Interviewer: An arginine projects from a helix of our target, an HTH marR-type domain-containing protein from Bacilli, and meets a 64-residue minibinder.

The target's sequence: MSFQNGFFHHNLQFSRSFTKKLNEQLAKVDLFHSQWSIVYYLYQFGCSTLVEISTYLDVEKPTVTRTVNRLEELDLIEQIPGKDKRERRIQLTESGLRTYQEAKKVVEEFELQLMSGLAEEDREATLRTLIFLKEKLKQ

The starting binder: DEFLDDYVKEAREFLEFNFGNFIDQFESEEALRDYVKKNIKNDEDFDRFIEEVMEAYLAAIKAQ

Here is the predicted structure of the unmutated complex.
């Protein structure tokens, strides 16, 4: 397609710029985008394995493991004792839940500002396109 | 040398996951590879690299 350079190029540039700006906001609560992604996942889905997180985020398990280890050092997540010894199962601590609530406010404010002035039809159409393309990459 | 490729791949993905790309920290894949070859011999070195990069990144943000 003759527009390939523009479409996918801008999507990649947007992703890079978004992550950078989100990190700037998350610095207010001492988090990185990567850490927020895992904290958000655990809030939404509860106790989970590293493989489940890796699959959902589409990030290699070693990278997830290192991020989880850091979150554990920060006391934002904990392992569930007595479960399958071969797979770590993790969940938010009470401190992790409080950090989630603080970070959520920062993220939502940033997202609202970023979306300001965008027509709802354009947002919805863009989301449909991204979901369609993401599903096609799985095939 | 057999571990070098694994550490380069892991470092690249770590930087991309945390910062959105690796270019802001390293000008090229070759520069990243040269750094890893020189400085990362084991997992302890890798953990130190992670801590240093994250700390430097936060310091740069807060200085803005």
């Amino acid at each position: 397609m003759s527009f390939q350079n523009g479409f996918f190029h801008h999507n990649l540039q947007f992703s890079r710029s978004f992550t950078k700006k989100l990190n700037e906001q998350l610095a207010k609560v001492d988090l990185f985008h990567s850490q927020w992604s895992i904290v958000y996942y655990l809030y939404q889905f509860g106790c989970s394995t590293l493989v489940e997180i890796s699959t959902y985020l589409d990030v290699e398990k070693p990278t997830v493991t290192r991020t989880v280890n850091r979150l554990e050092e920060l006391d934002l997540i904990e392992q569930i004792p007595g479960k399958d010894k071969r797979e770590r199962r993790i969940q938010l601590t009470e401190s992790g839940l409080r950090t989630y609530q603080e970070a959520k406010k920062v993220v939502e404010e940033f997202e609202l500002q970023l979306m300001s002035g965008l027509a709802e039809e354009d947002r919805e159409a863009t989301l449909r396109t991204l979901i369609f393309l993401k599903e096609k990459l799985k095939q | 040398d057999e571990f070098l490729d694994d550490y380069v791949k892991e470092a690249r993905e770590f930087l991309e996951f945390n910062f959105g790309n690796f270019i802001d920290q390293f000008e090229s894949e070759e520069a990243l590879r040269d750094y890893v070859k020189k400085n990362i011999k084991n997992d302890e070195d890798f953990d130190r690299f992670i801590e240093e990069v994250m700390e430097a990144y936060l310091a740069a943000i807060k200085a803005q």

What surrounds that arginine?

Designer: It is the target's R66, which forms salt bridges with binder E10, D43 and D47 and lies against binder F46 and I50. Elsewhere, target F32 meets binder F19, M54, Y57 and L58. These structures are computed models, and every binding outcome is predicted from them rather than measured.

Interviewer: What does F46L do, in the binder's third helix?

Designer: It is computed to be neutral. Leucine touches target R66 as phenylalanine does, so a smaller hydrophobic group seems adequate, although binder E10 no longer rests against the arginine. The starting design remains the incumbent.

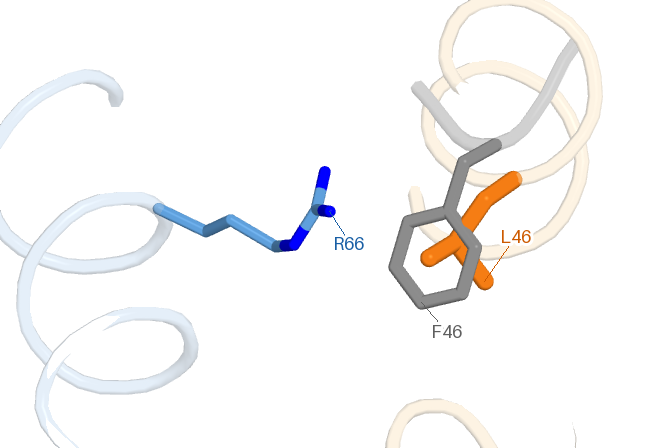
F46L beside target R66, with the old side chain gray, the new one orange and target residues blue. The close-ups each come from a single predicted structure, whose polar contacts are dashed; only those that persist from model to model count as bonds in the text.

Interviewer: And F19S, in the first helix?

Designer: Again, the prediction is essentially unchanged. Serine gives up the ring's contact with target F32 and only grazes T19, K20 and N23. That aromatic contact appears dispensable here, but the substitution isn't kept.

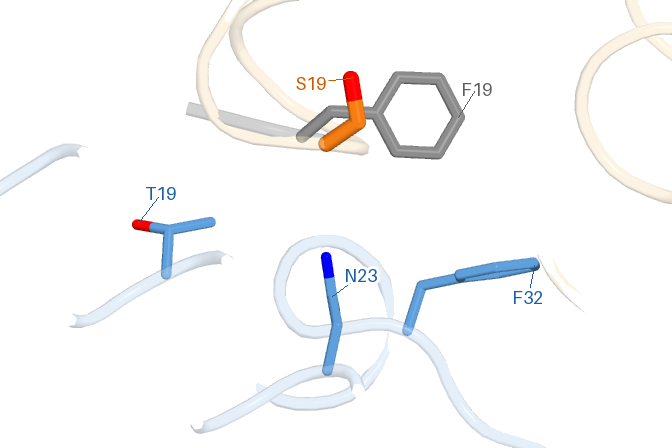
F19S with target T19, N23 and F32.

Interviewer: How about L58M, in the third helix?

Designer: That is computed to be favorable. Leucine reaches only target F32, whereas methionine also reaches A27 and D30. Its longer, flexible chain probably follows the surface where the target's helix gives way to a loop. This candidate becomes the incumbent.

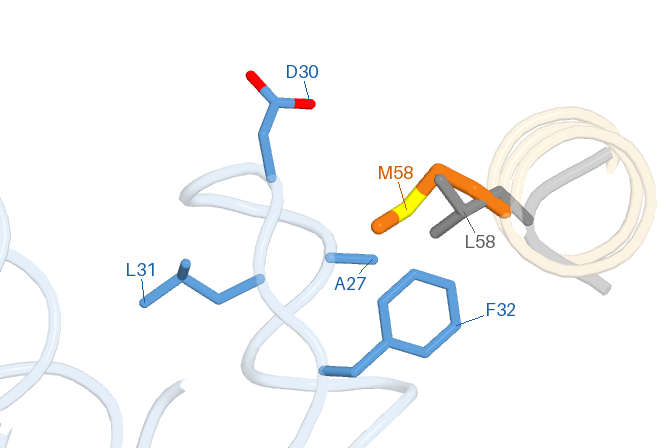
L58M with target A27, D30, L31 and F32.

Interviewer: What happens with F46L+M54K?

Designer: The pair is computed to be strongly unfavorable. The binder can't be placed reliably, so there are no new contacts to read. Since F46L alone is tolerated in the starting design, suspicion falls on M54K, which puts a charge where methionine lies against target F32.

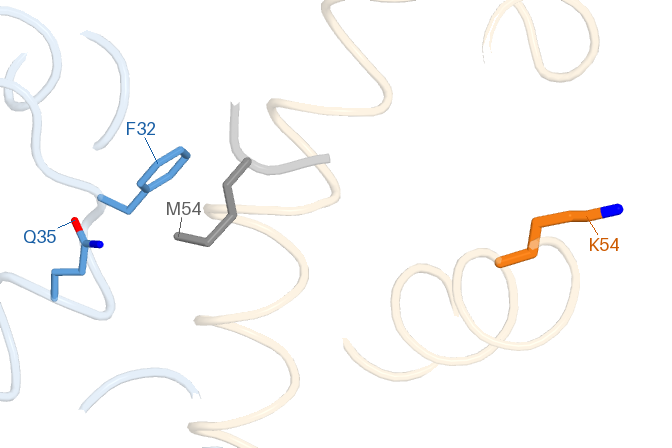
M54K overlaid on the earlier design's pose, near target F32 and Q35.

Interviewer: And N21T, in the loop after the binder's first helix?

Designer: It is computed to be unfavorable. Asparagine only brushes target R16, and threonine makes fuller contact, so the contacts don't explain the loss. The incumbent stays.

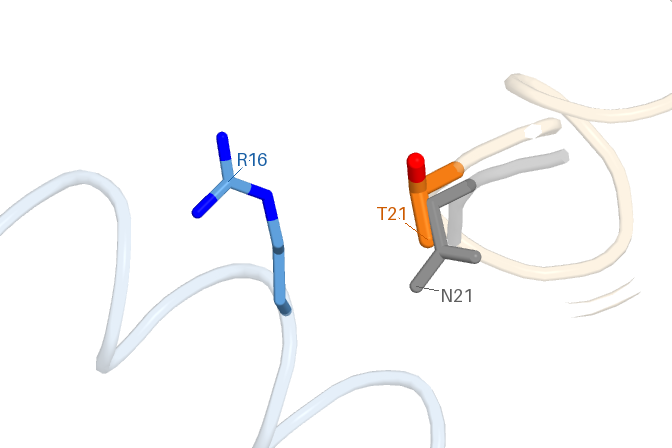
N21T beside target R16.

Interviewer: What about N21D+Q25V, both loop positions?

Designer: Together they are computed to be favorable, and both carry forward. Aspartate turns the glancing contact with target R16 into close packing and a salt bridge. Binder D24 also settles against target K20, while binder Y57 loses its packing with target N23. Charge pairing is the likely explanation, as position 25 makes no lasting target contact before or after, but neither substitution is tested alone.

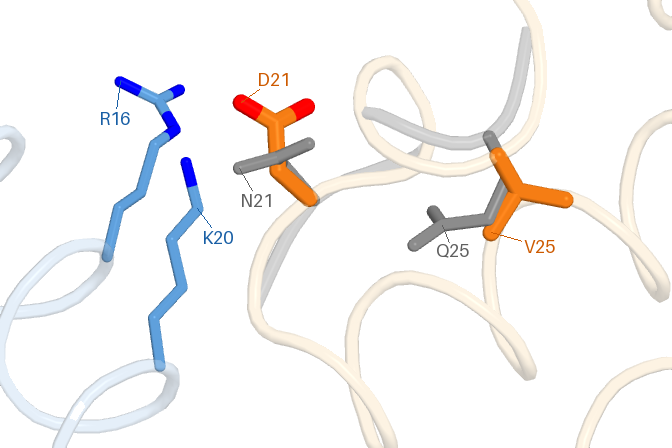
N21D+Q25V with target R16 and K20.

Interviewer: How does F17L+I50M fare?

Designer: This candidate is computed to be markedly unfavorable. Binder F17 spans target S34, V59, T63 and T67. Leucine loses both threonines, though its backbone gains a hydrogen bond to target H33. Methionine at 50 still meets target R66. Losing the ring's reach may be the cost, but either substitution could contribute.

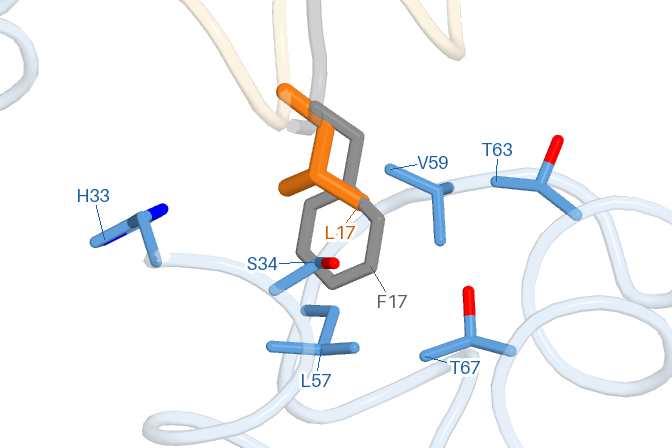
F17L with target H33, S34, L57, V59, T63 and T67.

Interviewer: And D24K+M58Y?

Designer: That is computed to be highly unfavorable, with no dependable placement of the binder. In the incumbent, D24 forms a salt bridge with target K20, so lysine there would presumably be repelled. Tyrosine also replaces methionine beside target F32, and this candidate can't separate the effects.

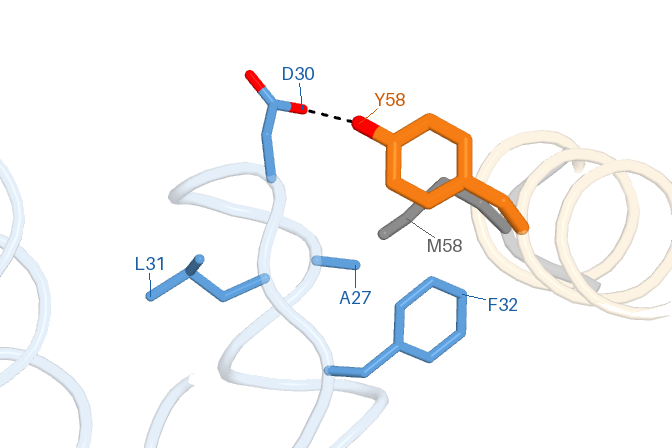
M58Y, from the paired substitution, with target A27, D30, L31 and F32.

Interviewer: What does M58Y do alone?

Designer: Even alone, it is computed to be strongly unfavorable, so the pair's result needn't come from D24K. Tyrosine still touches target A27, D30 and F32, and hydrogen bonds to the backbone of D30 and L31. However, binder I61 loses target N23 and E24, suggesting that the bulky ring disturbs how the helix sits.

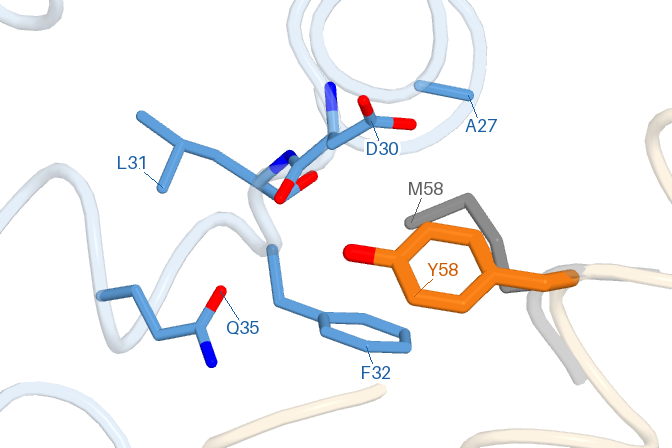
M58Y with target A27, D30, L31, F32 and Q35.

Interviewer: And M58F, the ring without the hydroxyl?

Designer: Phenylalanine, too, is computed to be very unfavorable. It meets the same target residues as methionine, but binder I61 loses packing with target N23, as does binder N18 with target S34. I infer that the rigid ring itself fits poorly.

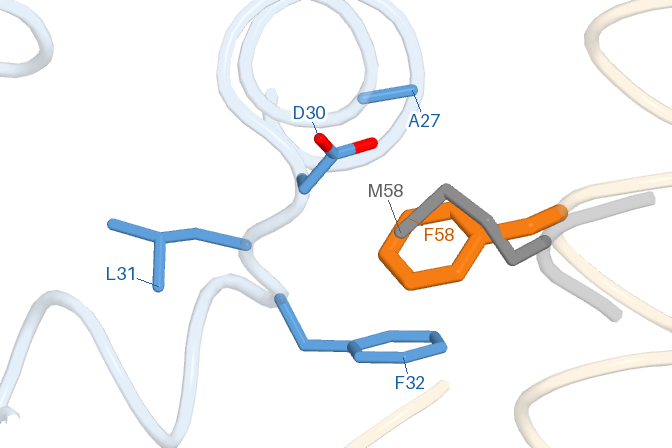
M58F with target A27, D30, L31 and F32.

Interviewer: What comes of I50L, in the third helix?

Designer: It is computed to be favorable and joins the incumbent. Both isomers lie against target R66, but binder F14 now meets that arginine too, while binder D43 loses its salt bridge. Moving the side chain's branch away from the backbone may let neighbors fit around R66 more snugly.

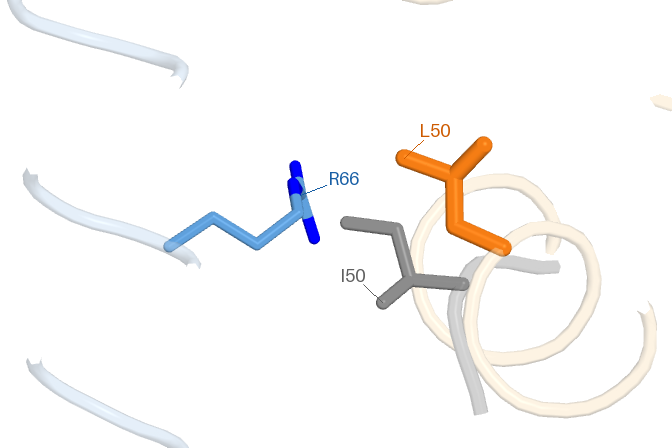
I50L beside target R66.

Interviewer: How about F46I+M54I?

Designer: The combination is computed to be sharply unfavorable. Isoleucine at 46 scarcely reaches target R66, while isoleucine at 54 keeps the contact with target F32. Thinner cover for the arginine could matter, as could branching near the backbone, which helices tend to dislike.

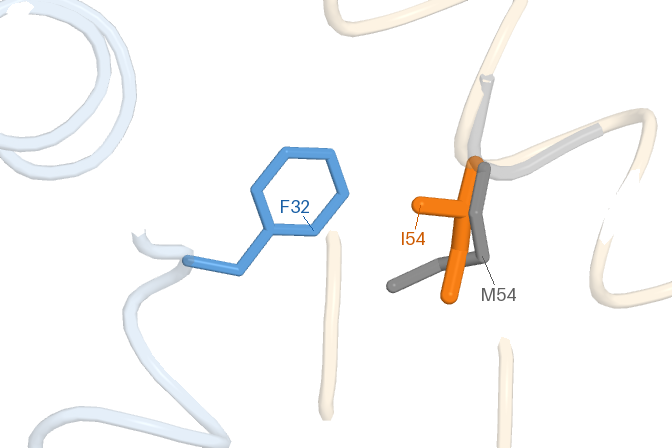
M54I beside target F32.

Interviewer: And G20D+L50Q?

Designer: These are computed to be heavily unfavorable. Where the loop glycine skims target R16 and T19, aspartate contacts both and hydrogen bonds to S15 and the R16 backbone. Glutamine still meets target R66, and binder D43 regains its bridge, but binder F14 loses R66 and binder D24 loses packing with target K20. Either lost glycine flexibility or polarity at 50 might outweigh the new bonds.

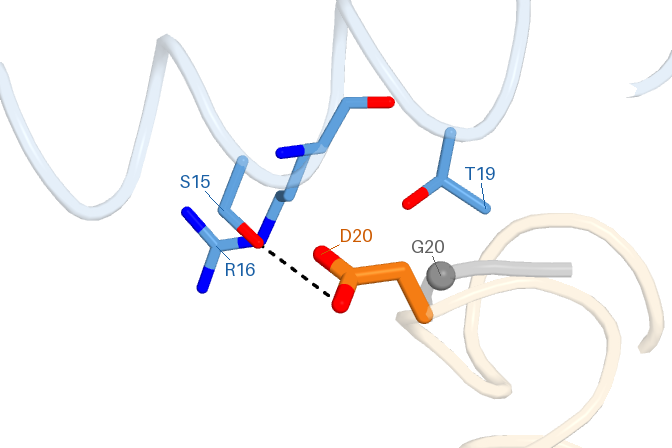
G20D with target S15, R16 and T19.

Interviewer: What about F19T+M58I?

Designer: That candidate is computed to be very unfavorable. Threonine loses target F32, isoleucine keeps only F32 among methionine's partners, and binder I61 loses target N23 and A27. Serine's earlier neutrality at 19 points toward M58I, without proving it.

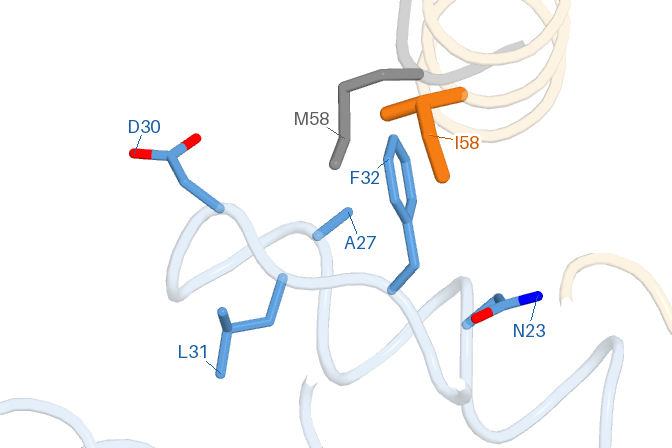
M58I with target N23, A27, D30, L31 and F32.

Interviewer: What does F46D give?

Designer: A result computed to be strongly unfavorable, and no trustworthy bound arrangement. Aspartate could in principle pair with target R66, but phenylalanine's contact there may be worth more, and a charge could disrupt the binder's own packing.

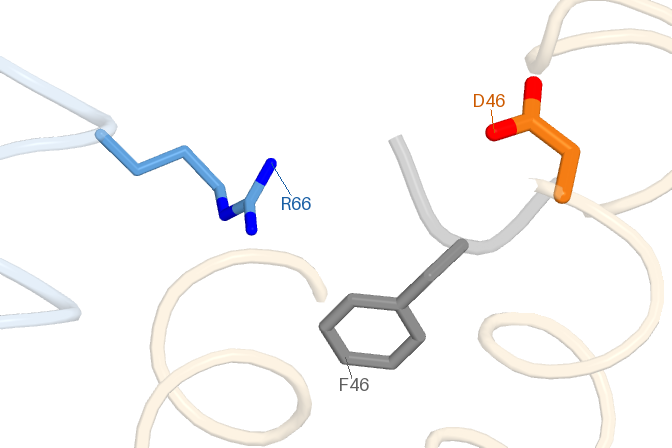
F46D overlaid on the earlier design's pose, beside target R66.

Interviewer: And M54W?

Designer: Tryptophan is computed to be unfavorable by a wide margin. It keeps target F32 and adds T67 and R70, yet binder F14 loses target R66 and binder I61 loses target E24. Its bulk may shift the surrounding interface.

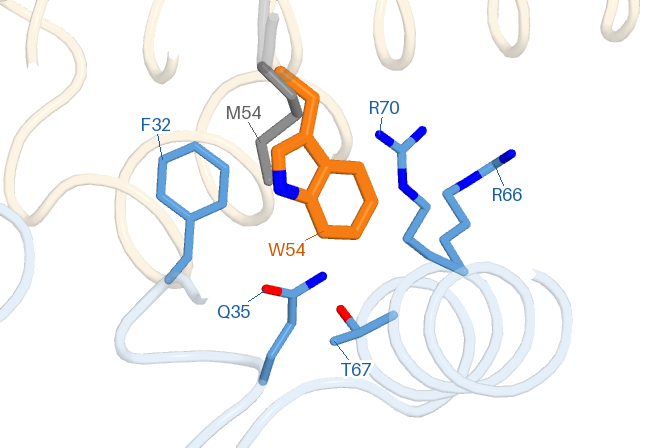
M54W with target F32, Q35, R66, T67 and R70.

Interviewer: Which design is best overall?

Designer: The incumbent carrying N21D+Q25V+I50L+L58M. It is computed to be far more favorable than the start, with a confidently predicted interface.

Its sequence: DEFLDDYVKEAREFLEFNFGDFIDVFESEEALRDYVKKNIKNDEDFDRFLEEVMEAYMAAIKAQ

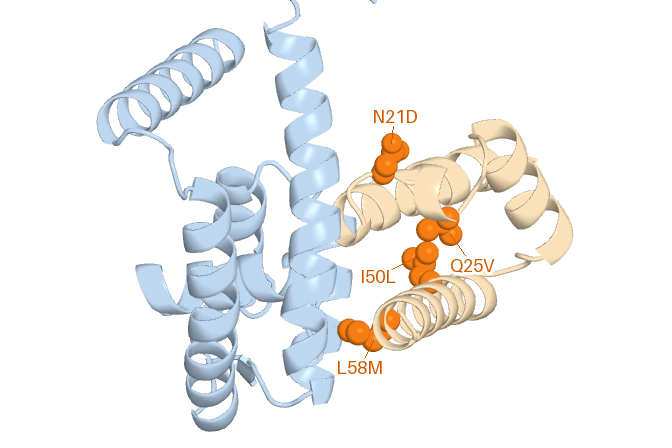
The final complex, with the target pale blue, the binder pale orange and side chains that differ from the start as orange spheres.

Interviewer: So what does this target want from a binder?

Designer: Around target R66, the predictions favor hydrophobic cover from binder F14, F46 and L50, alongside acidic E10 and D47. At target F32, they favor flexible methionines at binder 54 and 58, next to Y57. They also favor designs that keep binder F17 across target S34, V59, T63 and T67, and that present acidic D21 and D24 to target R16 and K20, though that evidence comes from paired substitutions.

They disfavor rings at binder 58, tryptophan at 54, aspartate at 46 and probably lysine at 54. In these models, extra contacts alone aren't enough: a side chain apparently also has to leave its neighbors well seated.